Side-chain choices in a minibinder for Gem-associated protein 6

This site on human Gem-associated protein 6 poses a double chemical problem. An exposed strand edge offers backbone groups that need hydrogen-bond partners, while the surface beside it mixes oily side chains with polar and acidic ones. A 70-residue minibinder meets the edge with a strand and covers the neighboring surface with a helix.

Target sequence: MSEWMKKGPLEWQDYIYKEVRVTASEKNEYKGWVLTTDPVSANIVLVNFLEDGSMSVTGIMGHAVQTVETMNEGDHRVREKLMHLFTSGDCKAYSPEDLEERKNSLKKWLEKNHIPITEQGDAPRTLCVAGVLTIDPPYGPENCSSSNEIILSRVQDLIEGHLTASQ

Starting binder: SARLRRRRRPFRRLVRLLMRLLRNIQRRDDVEVELDPADARAQAAWERAGGDRAEPPAVITYRLFPRPPQ

Predicted structure:
Amino acid sequence: MSEWMKKGPLEWQDYIYKEVRVTASEKNEYKGWVLTTDPVSANIVLVNFLEDGSMSVTGIMGHAVQTVETMNEGDHRVREKLMHLFTSGDCKAYSPEDLEERKNSLKKWLEKNHIPITEQGDAPRTLCVAGVLTIDPPYGPENCSSSNEIILSRVQDLIEGHLTASQ
Amino acid sequence: SARLRRRRRPFRRLVRLLMRLLRNIQRRDDVEVELDPADARAQAAWERAGGDRAEPPAVITYRLFPRPPQ
Repeated sequence: MSEWMKKGPLEWQDYIYKEVRVTASEKNEYKGWVLTTDPVSANIVLVNFLEDGSMSVTGIMGHAVQTVETMNEGDHRVREKLMHLFTSGDCKAYSPEDLEERKNSLKKWLEKNHIPITEQGDAPRTLCVAGVLTIDPPYGPENCSSSNEIILSRVQDLIEGHLTASQ
Repeated sequence: SARLRRRRRPFRRLVRLLMRLLRNIQRRDDVEVELDPADARAQAAWERAGGDRAEPPAVITYRLFPRPPQ
């Protein structure tokens, strides 16, 4: 077990928004800005901004990491740029009417895709799939909860498709 | 095989995180996303082998290119 894997979530979190050199299994090296780490698996996501205007996103399995060396602490400009990438279109305050519209639109989409949906609770209501998955306001993929990984992944994919088609 | 089982869940977590990030970027920016061809072959081979019996890829890289203006 590598030293990286022996660290904990708080120590992994300290690397976020820093430029690092990751040495992985078989002496492969990866350099980039740490966008995030997974506190469950120690997986690392690195970002590079390339001169042609493109960028790369590299995911590295935590078990494959041998060392992580900080190369650059970064500054507020790069931190802001990275935060922009990670943050989904965030919570803008949704009016009750906006939430109701988002709910109804998603419900119709999921039903069109043969997913039975019920509503629970008081407004703004939670959408529920057969008692195994819930979708809370504002009804994005990050608002899904389920212990069934297969159903969770499928419903998240359907929500992503709906959001893309809706613009 | 216990080792392969221990790596399946973390791999699925990595893929899920990457897909979420890529979709967030695509919603804001007009970009094309390209998976490194070697990574695409490795992922397909892993899934074809049943996933459970094969070691998943340790590293996955995507490139994001700005689309040309219309």

All structures and effects described here are computed predictions, plausible but untested by experiment.

At the start, binder residues 58, 60, 62 and 64 pair with the backbone of target Met61, Gly59, Val57 and Met55. The binder helix presents Phe11, Leu14, Leu17, Leu18, Leu21 and Ile25, and its Arg13 forms a salt bridge with target Asp38. Each mutant alters the binder, starting from the best design so far and compared with it.

1. Would the Phe11→Leu + Leu14→Val + Glu55→His + Ala58→Ile mutant bind more weakly than the starting design, or more strongly? Prediction: More weakly, most likely. Binder Phe11 and Leu14 both lie against target Met61, whereas Leu11 only grazes it and Val14 no longer reaches it. Binder Ile58 adds contact with target Ala64, and His55 has no steady partner. Poorer cover of the methionine may explain the loss, though no change is isolated. The starting design stays.

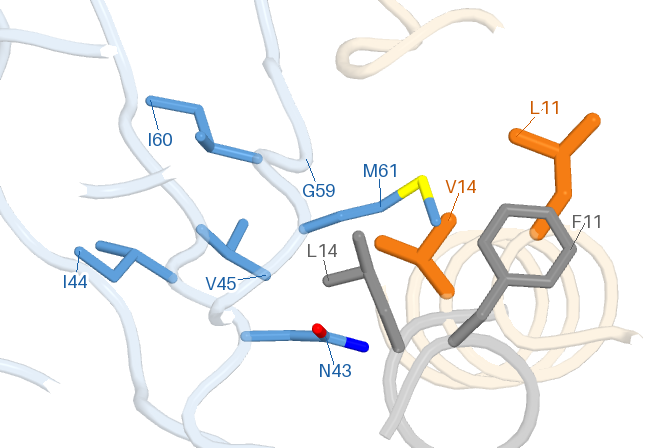
Leu14→Val and Phe11→Leu, old side chains gray and new ones orange, with target residues including Asn43, Gly59 and Met61 in blue. The close-ups each come from a single predicted structure, whose polar contacts are dashed; some don't hold up in repeat predictions, and the text doesn't count them.

2. Is binding enhanced by Tyr62→Ile + Leu64→Ile? Prediction: No, it is essentially unaltered. Both isoleucines preserve the pairing with target Val57 and Met55, and binder Ile64 also reaches target Phe86. The pairing uses main-chain atoms, which probably explains the tolerance. Neither change is kept.

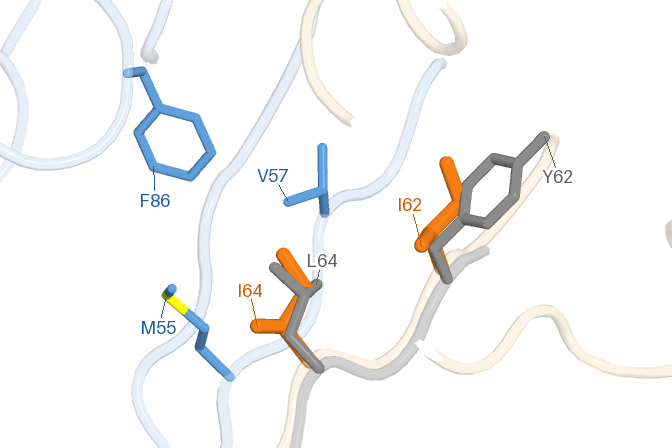
Leu64→Ile and Tyr62→Ile near target Met55, Val57 and Phe86, with the old binder overlaid on the new pose.

3. Does the Leu64→Ser mutant bind more tightly than the best design so far? Prediction: No, binding is essentially unchanged. Serine gives up leucine's nonpolar contact with target Met55, but keeps the strand pairing and hydrogen-bonds to that residue's backbone through its hydroxyl. An oily side chain seems dispensable here. The binder retains Leu64.

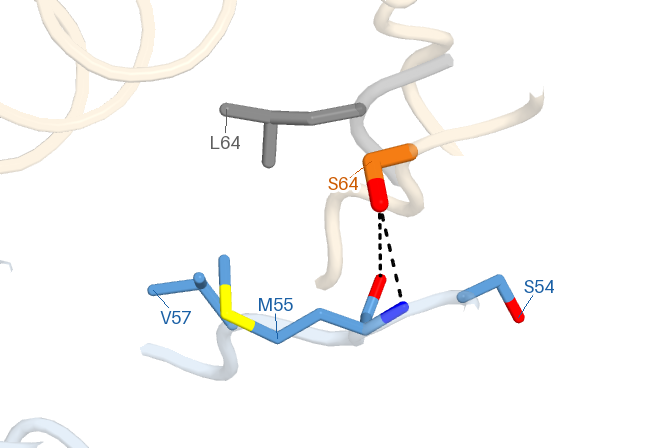
Leu64→Ser beside target Ser54, Met55 and Val57.

4. Does Asn24→Ser + Arg28→Phe weaken or strengthen binding? Prediction: Neither; it holds steady. Binder position 24 trades contact with target Ser88 for hydrogen bonds to target Leu85 and Thr87. Binder Phe28 cannot reproduce arginine's hydrogen bond to the target His84 backbone and rests on target Thr87 instead. Gains and losses may cancel, and the mutant is set aside.

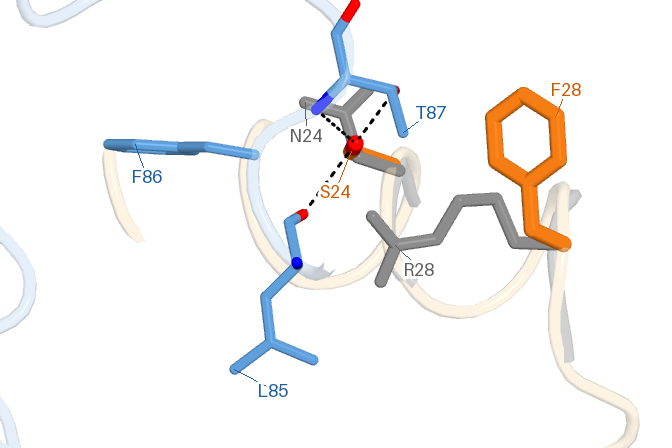
Asn24→Ser and Arg28→Phe overlaid near target Leu85, Phe86 and Thr87.

5. Would Leu22→Ile + Arg63→Pro + Phe65→His + Pro66→Arg make binding weaker or stronger? Prediction: Probably neither; roughly equal. Proline removes binder Arg63's salt bridge to target Asp52 and hydrogen bond to target Ser54. Binder His65 only brushes that serine, Arg66 gains a backbone hydrogen bond with it, and position 22 still lacks a steady partner. This end of the strand appears forgiving, but nothing is carried forward.

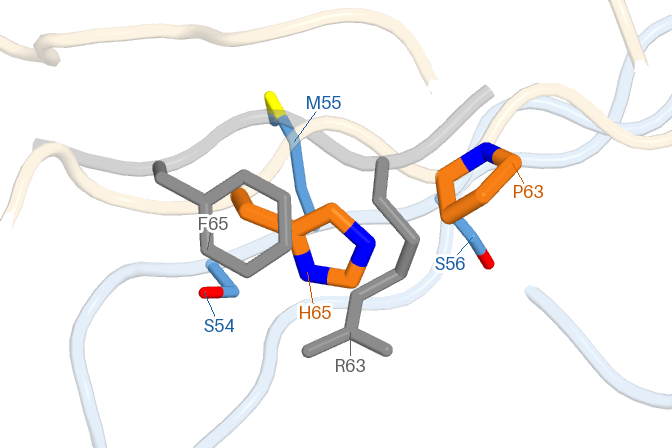
Arg63→Pro and Phe65→His overlaid beside target Ser54, Met55 and Ser56.

6. Is binding enhanced by Arg23→Lys + Asn24→Ala + Thr61→Leu + Tyr62→Asn? Prediction: No, it is greatly diminished. The mutant cannot be placed reliably on the target, so its contacts are unknown. Leucine lacks the hydroxyl with which binder Thr61 bonds to target Thr58, and asparagine generally suits strands less than tyrosine does. A disturbed strand is therefore possible, though conjectural. The changes are dropped.

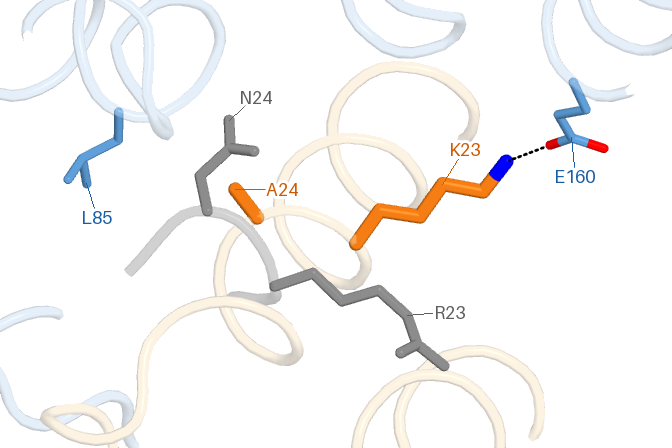
Asn24→Ala and Arg23→Lys overlaid, with target Leu85 and Glu160.

7. Does the Phe11→Val + Arg23→Gln + Asn24→Ile + Leu64→Trp mutant bind more tightly? Prediction: No; binding is far weaker. Binder Trp64 extends beyond target Met55 to Val57 and Phe86, and binder Val11 still meets target Met61. However, the helix loses contacts, including that of binder Leu18 with target Gly59. The bulky ring may shift the binder, although the other changes could share the blame. None is kept.

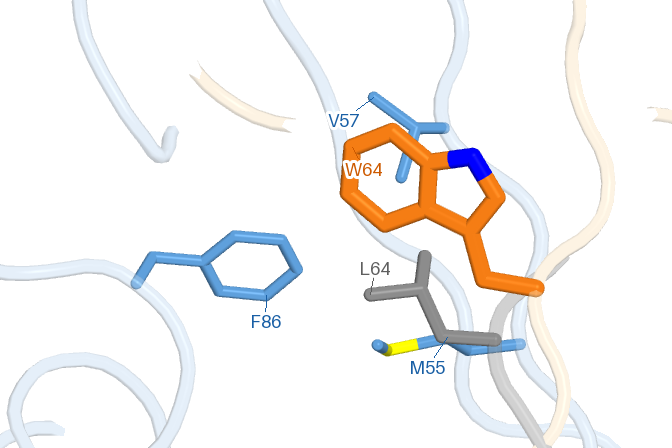
Leu64→Trp overlaid against target Met55, Val57 and Phe86.

8. Does Val59→Gln weaken or strengthen binding? Prediction: It strengthens it. Valine touches target Tyr30 and Ile60, while glutamine keeps only the tyrosine, so local contacts do not explain the gain. Elsewhere, binder Leu21 reaches target Val45, binder Ile25 meets target Phe86, and binder Arg20 pairs with target Glu160, perhaps reflecting a better-seated helix. This becomes the best design so far.

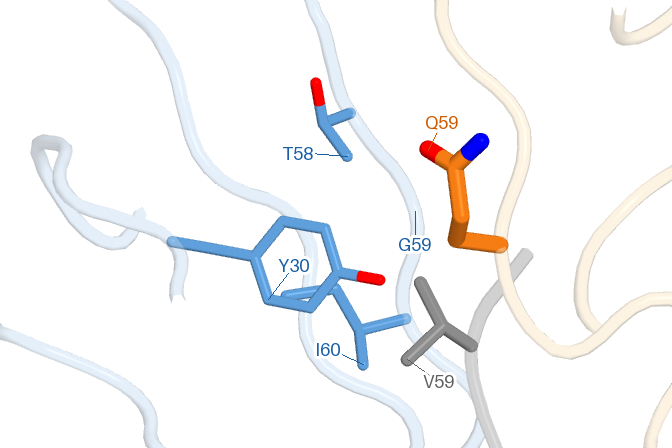
Val59→Gln among target Tyr30, Thr58, Gly59 and Ile60.

9. Would the Arg9→Tyr + Leu17→Ser + Glu55→Leu + Leu64→Tyr mutant bind more weakly or more strongly? Prediction: Much more weakly, most likely. Binder Leu17 covers target Thr36 and Val45, and the small, polar serine abandons both. Binder Tyr64 loses touch with target Phe86, while binder Tyr9 finds target His63. Uncovering the nonpolar patch is a plausible cause, as is another large ring at 64. The Gln59 design stays.

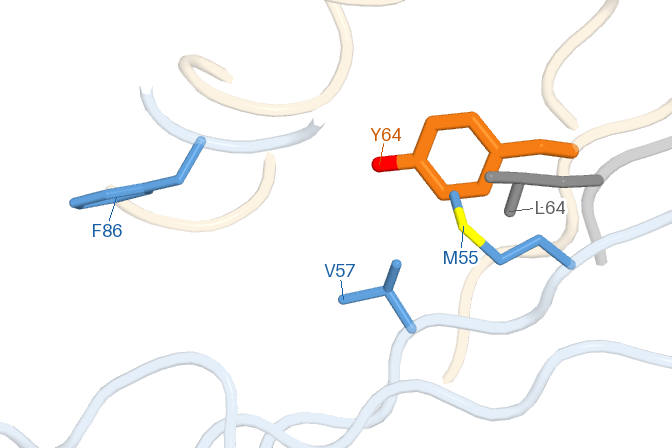
Leu64→Tyr with target Met55, Val57 and Phe86.

10. Is binding enhanced by Asp29→Arg + Ile60→Leu? Prediction: Yes, enhanced. Binder Leu60 keeps the backbone pairing with target Gly59, and binder Arg29 just skims target Leu85, where aspartate had no steady contact. The salt bridge to target Glu160 disappears, so it seems inessential. The contacts offer no clear reason for the gain, and both changes are carried forward.

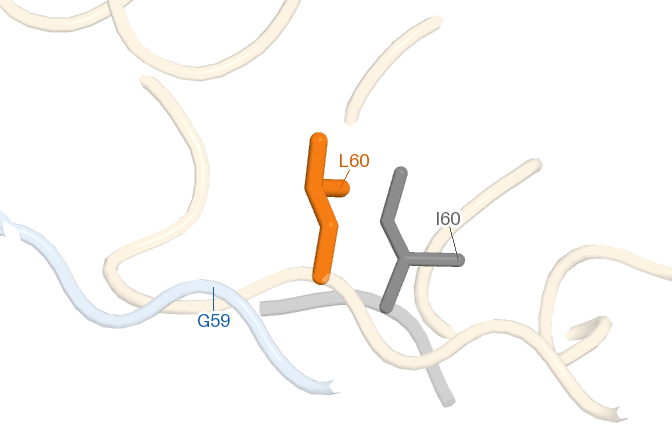
Ile60→Leu opposite target Gly59.

11. Does the Arg7→His + Arg63→Tyr mutant bind more tightly than the best design so far? Prediction: No, binding is essentially unchanged. Binder His7 leans on target His63 as arginine does. Binder Tyr63 keeps contact with target Ser56 but gives up target Leu50, Asp52 and Ser54. That salt bridge again looks expendable, though new polar contacts from the helix may compensate. Neither change is adopted.

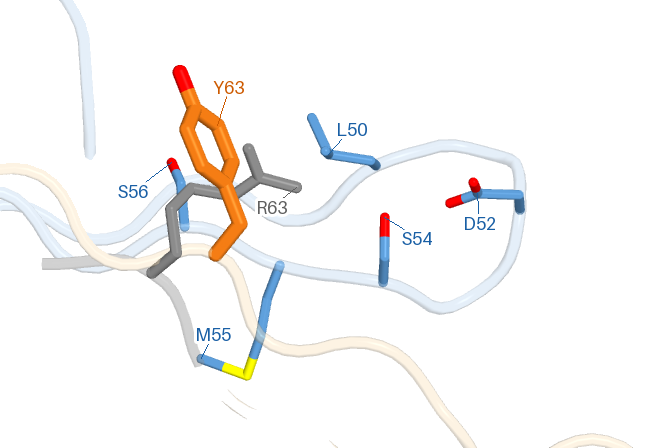
Arg63→Tyr near target Leu50, Asp52, Ser54 and Ser56.

12. Does Arg7→His + Phe65→Arg weaken or strengthen binding? Prediction: Neither; it stays level. Contact with target His63 persists. Binder Arg65 forms a salt bridge with target Asp52 while binder Arg63 loses its own, so one arginine seems simply to stand in for the other. The best design so far is unchanged.

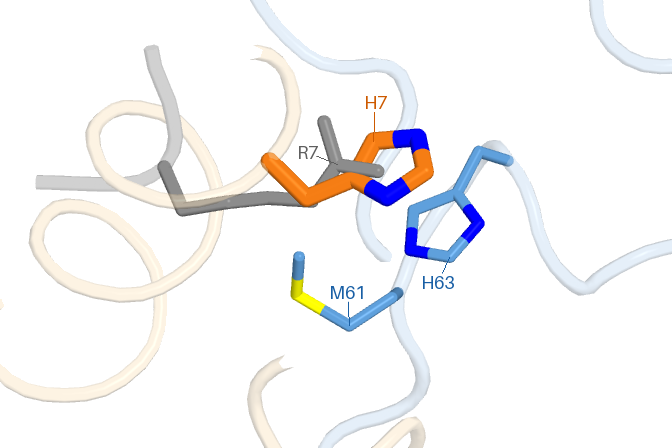
Arg7→His beside target Met61 and His63.

13. Would Arg7→His + Arg8→Ala + Leu21→Ile + Arg53→Gly make binding weaker or stronger? Prediction: Probably neither; about equal. Binder Ile21 holds leucine's contacts with target Leu35 and Val45 and adds target Phe86, suggesting that either isomer suits this oily patch. Binder His7 still meets target His63, and binder positions 8 and 53 have no steady partner before or after. The mutant is set aside.

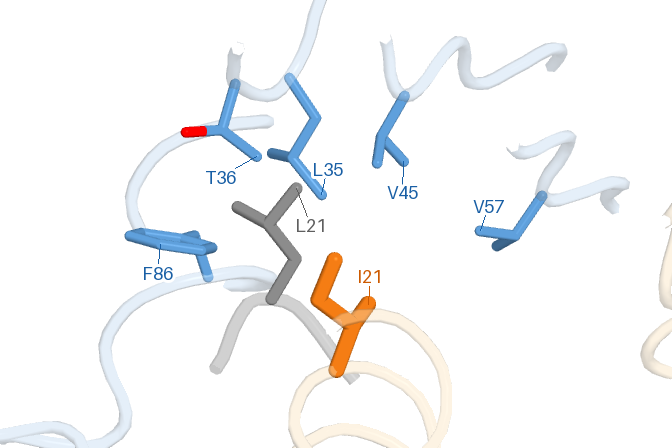
Leu21→Ile among target Leu35, Val45 and Phe86.

14. Is binding enhanced by Leu18→Asn + Leu21→Ile + Arg28→Tyr + Thr61→Asn? Prediction: No, it is essentially unaltered. Binder Asn18 makes only glancing contact with target Val45 and Gly59, where leucine sits snugly, while binder Ile21 again adds target Phe86. Binder Tyr28 and Asn61 preserve the hydrogen bonds to target His84 and Thr58, respectively, which may help explain the tolerance. No change is kept.

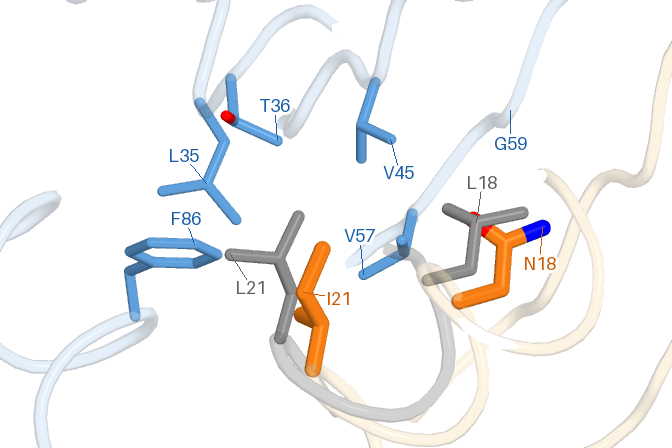
Leu21→Ile and Leu18→Asn with target Leu35, Val45, Gly59 and Phe86.

15. Does the Arg7→His + Pro10→Ala + Gln59→Ala + Phe65→Arg mutant bind more tightly? Prediction: Yes, it binds more tightly. Each position keeps its target partners: His63 for 7, Asn43 for 10, Tyr30 and Ile60 for 59, and Ser54 for 65. Contacts thus leave the gain unexplained, but the neutral result of mutant 12 points toward the alanines. Replacing proline may steady the helix, and a methyl group may suffice at 59. All four changes are kept.

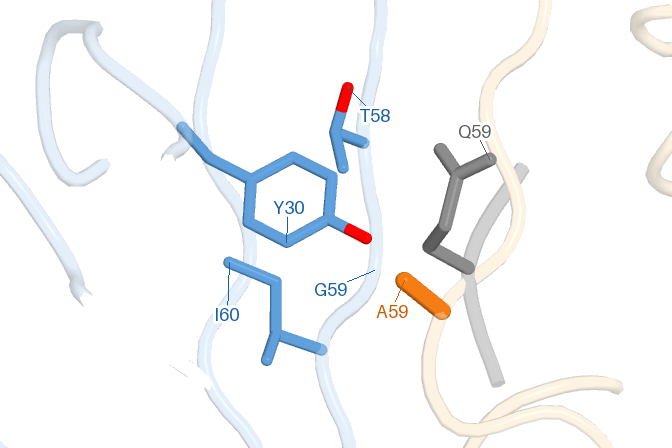
Gln59→Ala among target Tyr30, Thr58, Gly59 and Ile60.

16. Does Leu64→Val weaken or strengthen binding? Prediction: Neither; it is steady. The shorter valine loses target Val57 but still pairs with and touches target Met55. Binder Ile25 gains contact with target Met55 and Phe86, possibly making up the difference. The binder keeps Leu64.

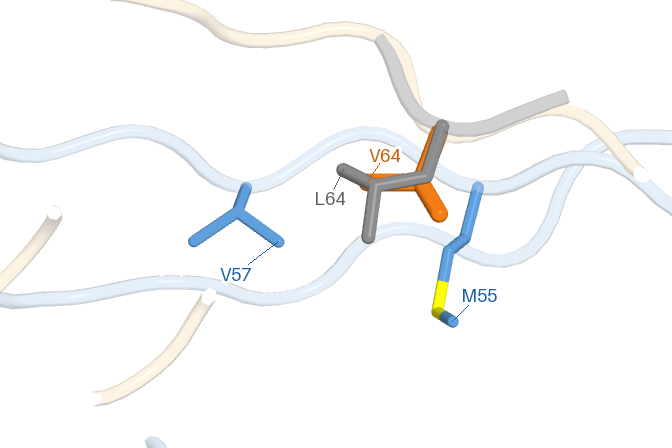
Leu64→Val overlaid beside target Met55 and Val57.

The best design overall is mutant 15, predicted to bind far better than the start. It carries Arg7→His + Pro10→Ala + Asp29→Arg + Val59→Ala + Ile60→Leu + Phe65→Arg.

Final binder: SARLRRHRRAFRRLVRLLMRLLRNIQRRRDVEVELDPADARAQAAWERAGGDRAEPPAALTYRLRPRPPQ

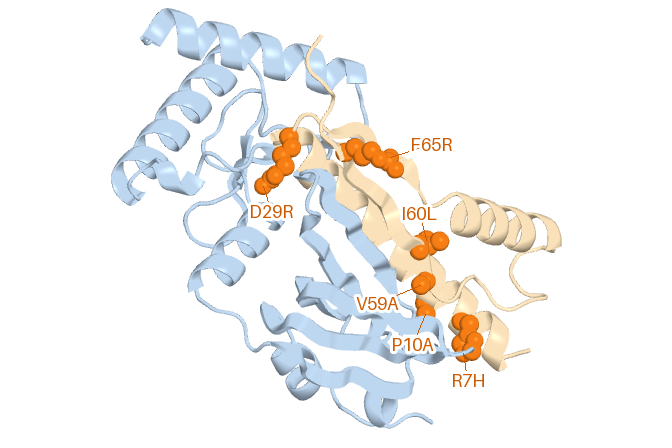
The final complex, target pale blue and binder pale orange, with side chains that differ from the start as orange spheres.

For this target, the predictions favor a binder strand paired along target residues 55 to 61, beside a helix with a nonpolar face. On that helix they favor large hydrophobic side chains at 11 and 14 over target Met61, leucine at 17 over target Thr36 and Val45, and leucine or isoleucine at 21. Binder Arg13 pairs with target Asp38 in the final design, though it is never varied. Glutamine is preferred to valine at binder position 59, and the best combination has alanine there, along with Ala10, Arg29 and Leu60.

Binder positions 7, 28, 63 and 65 are permissive, 61 accepts threonine or asparagine as a hydrogen-bond partner, and 64 accepts small or aliphatic side chains. The predictions disfavor shrinking 11, 14 or 17, placing a large aromatic ring at 64, and combining Leu61 with Asn62, although each of these warnings rests on mutants with several changes.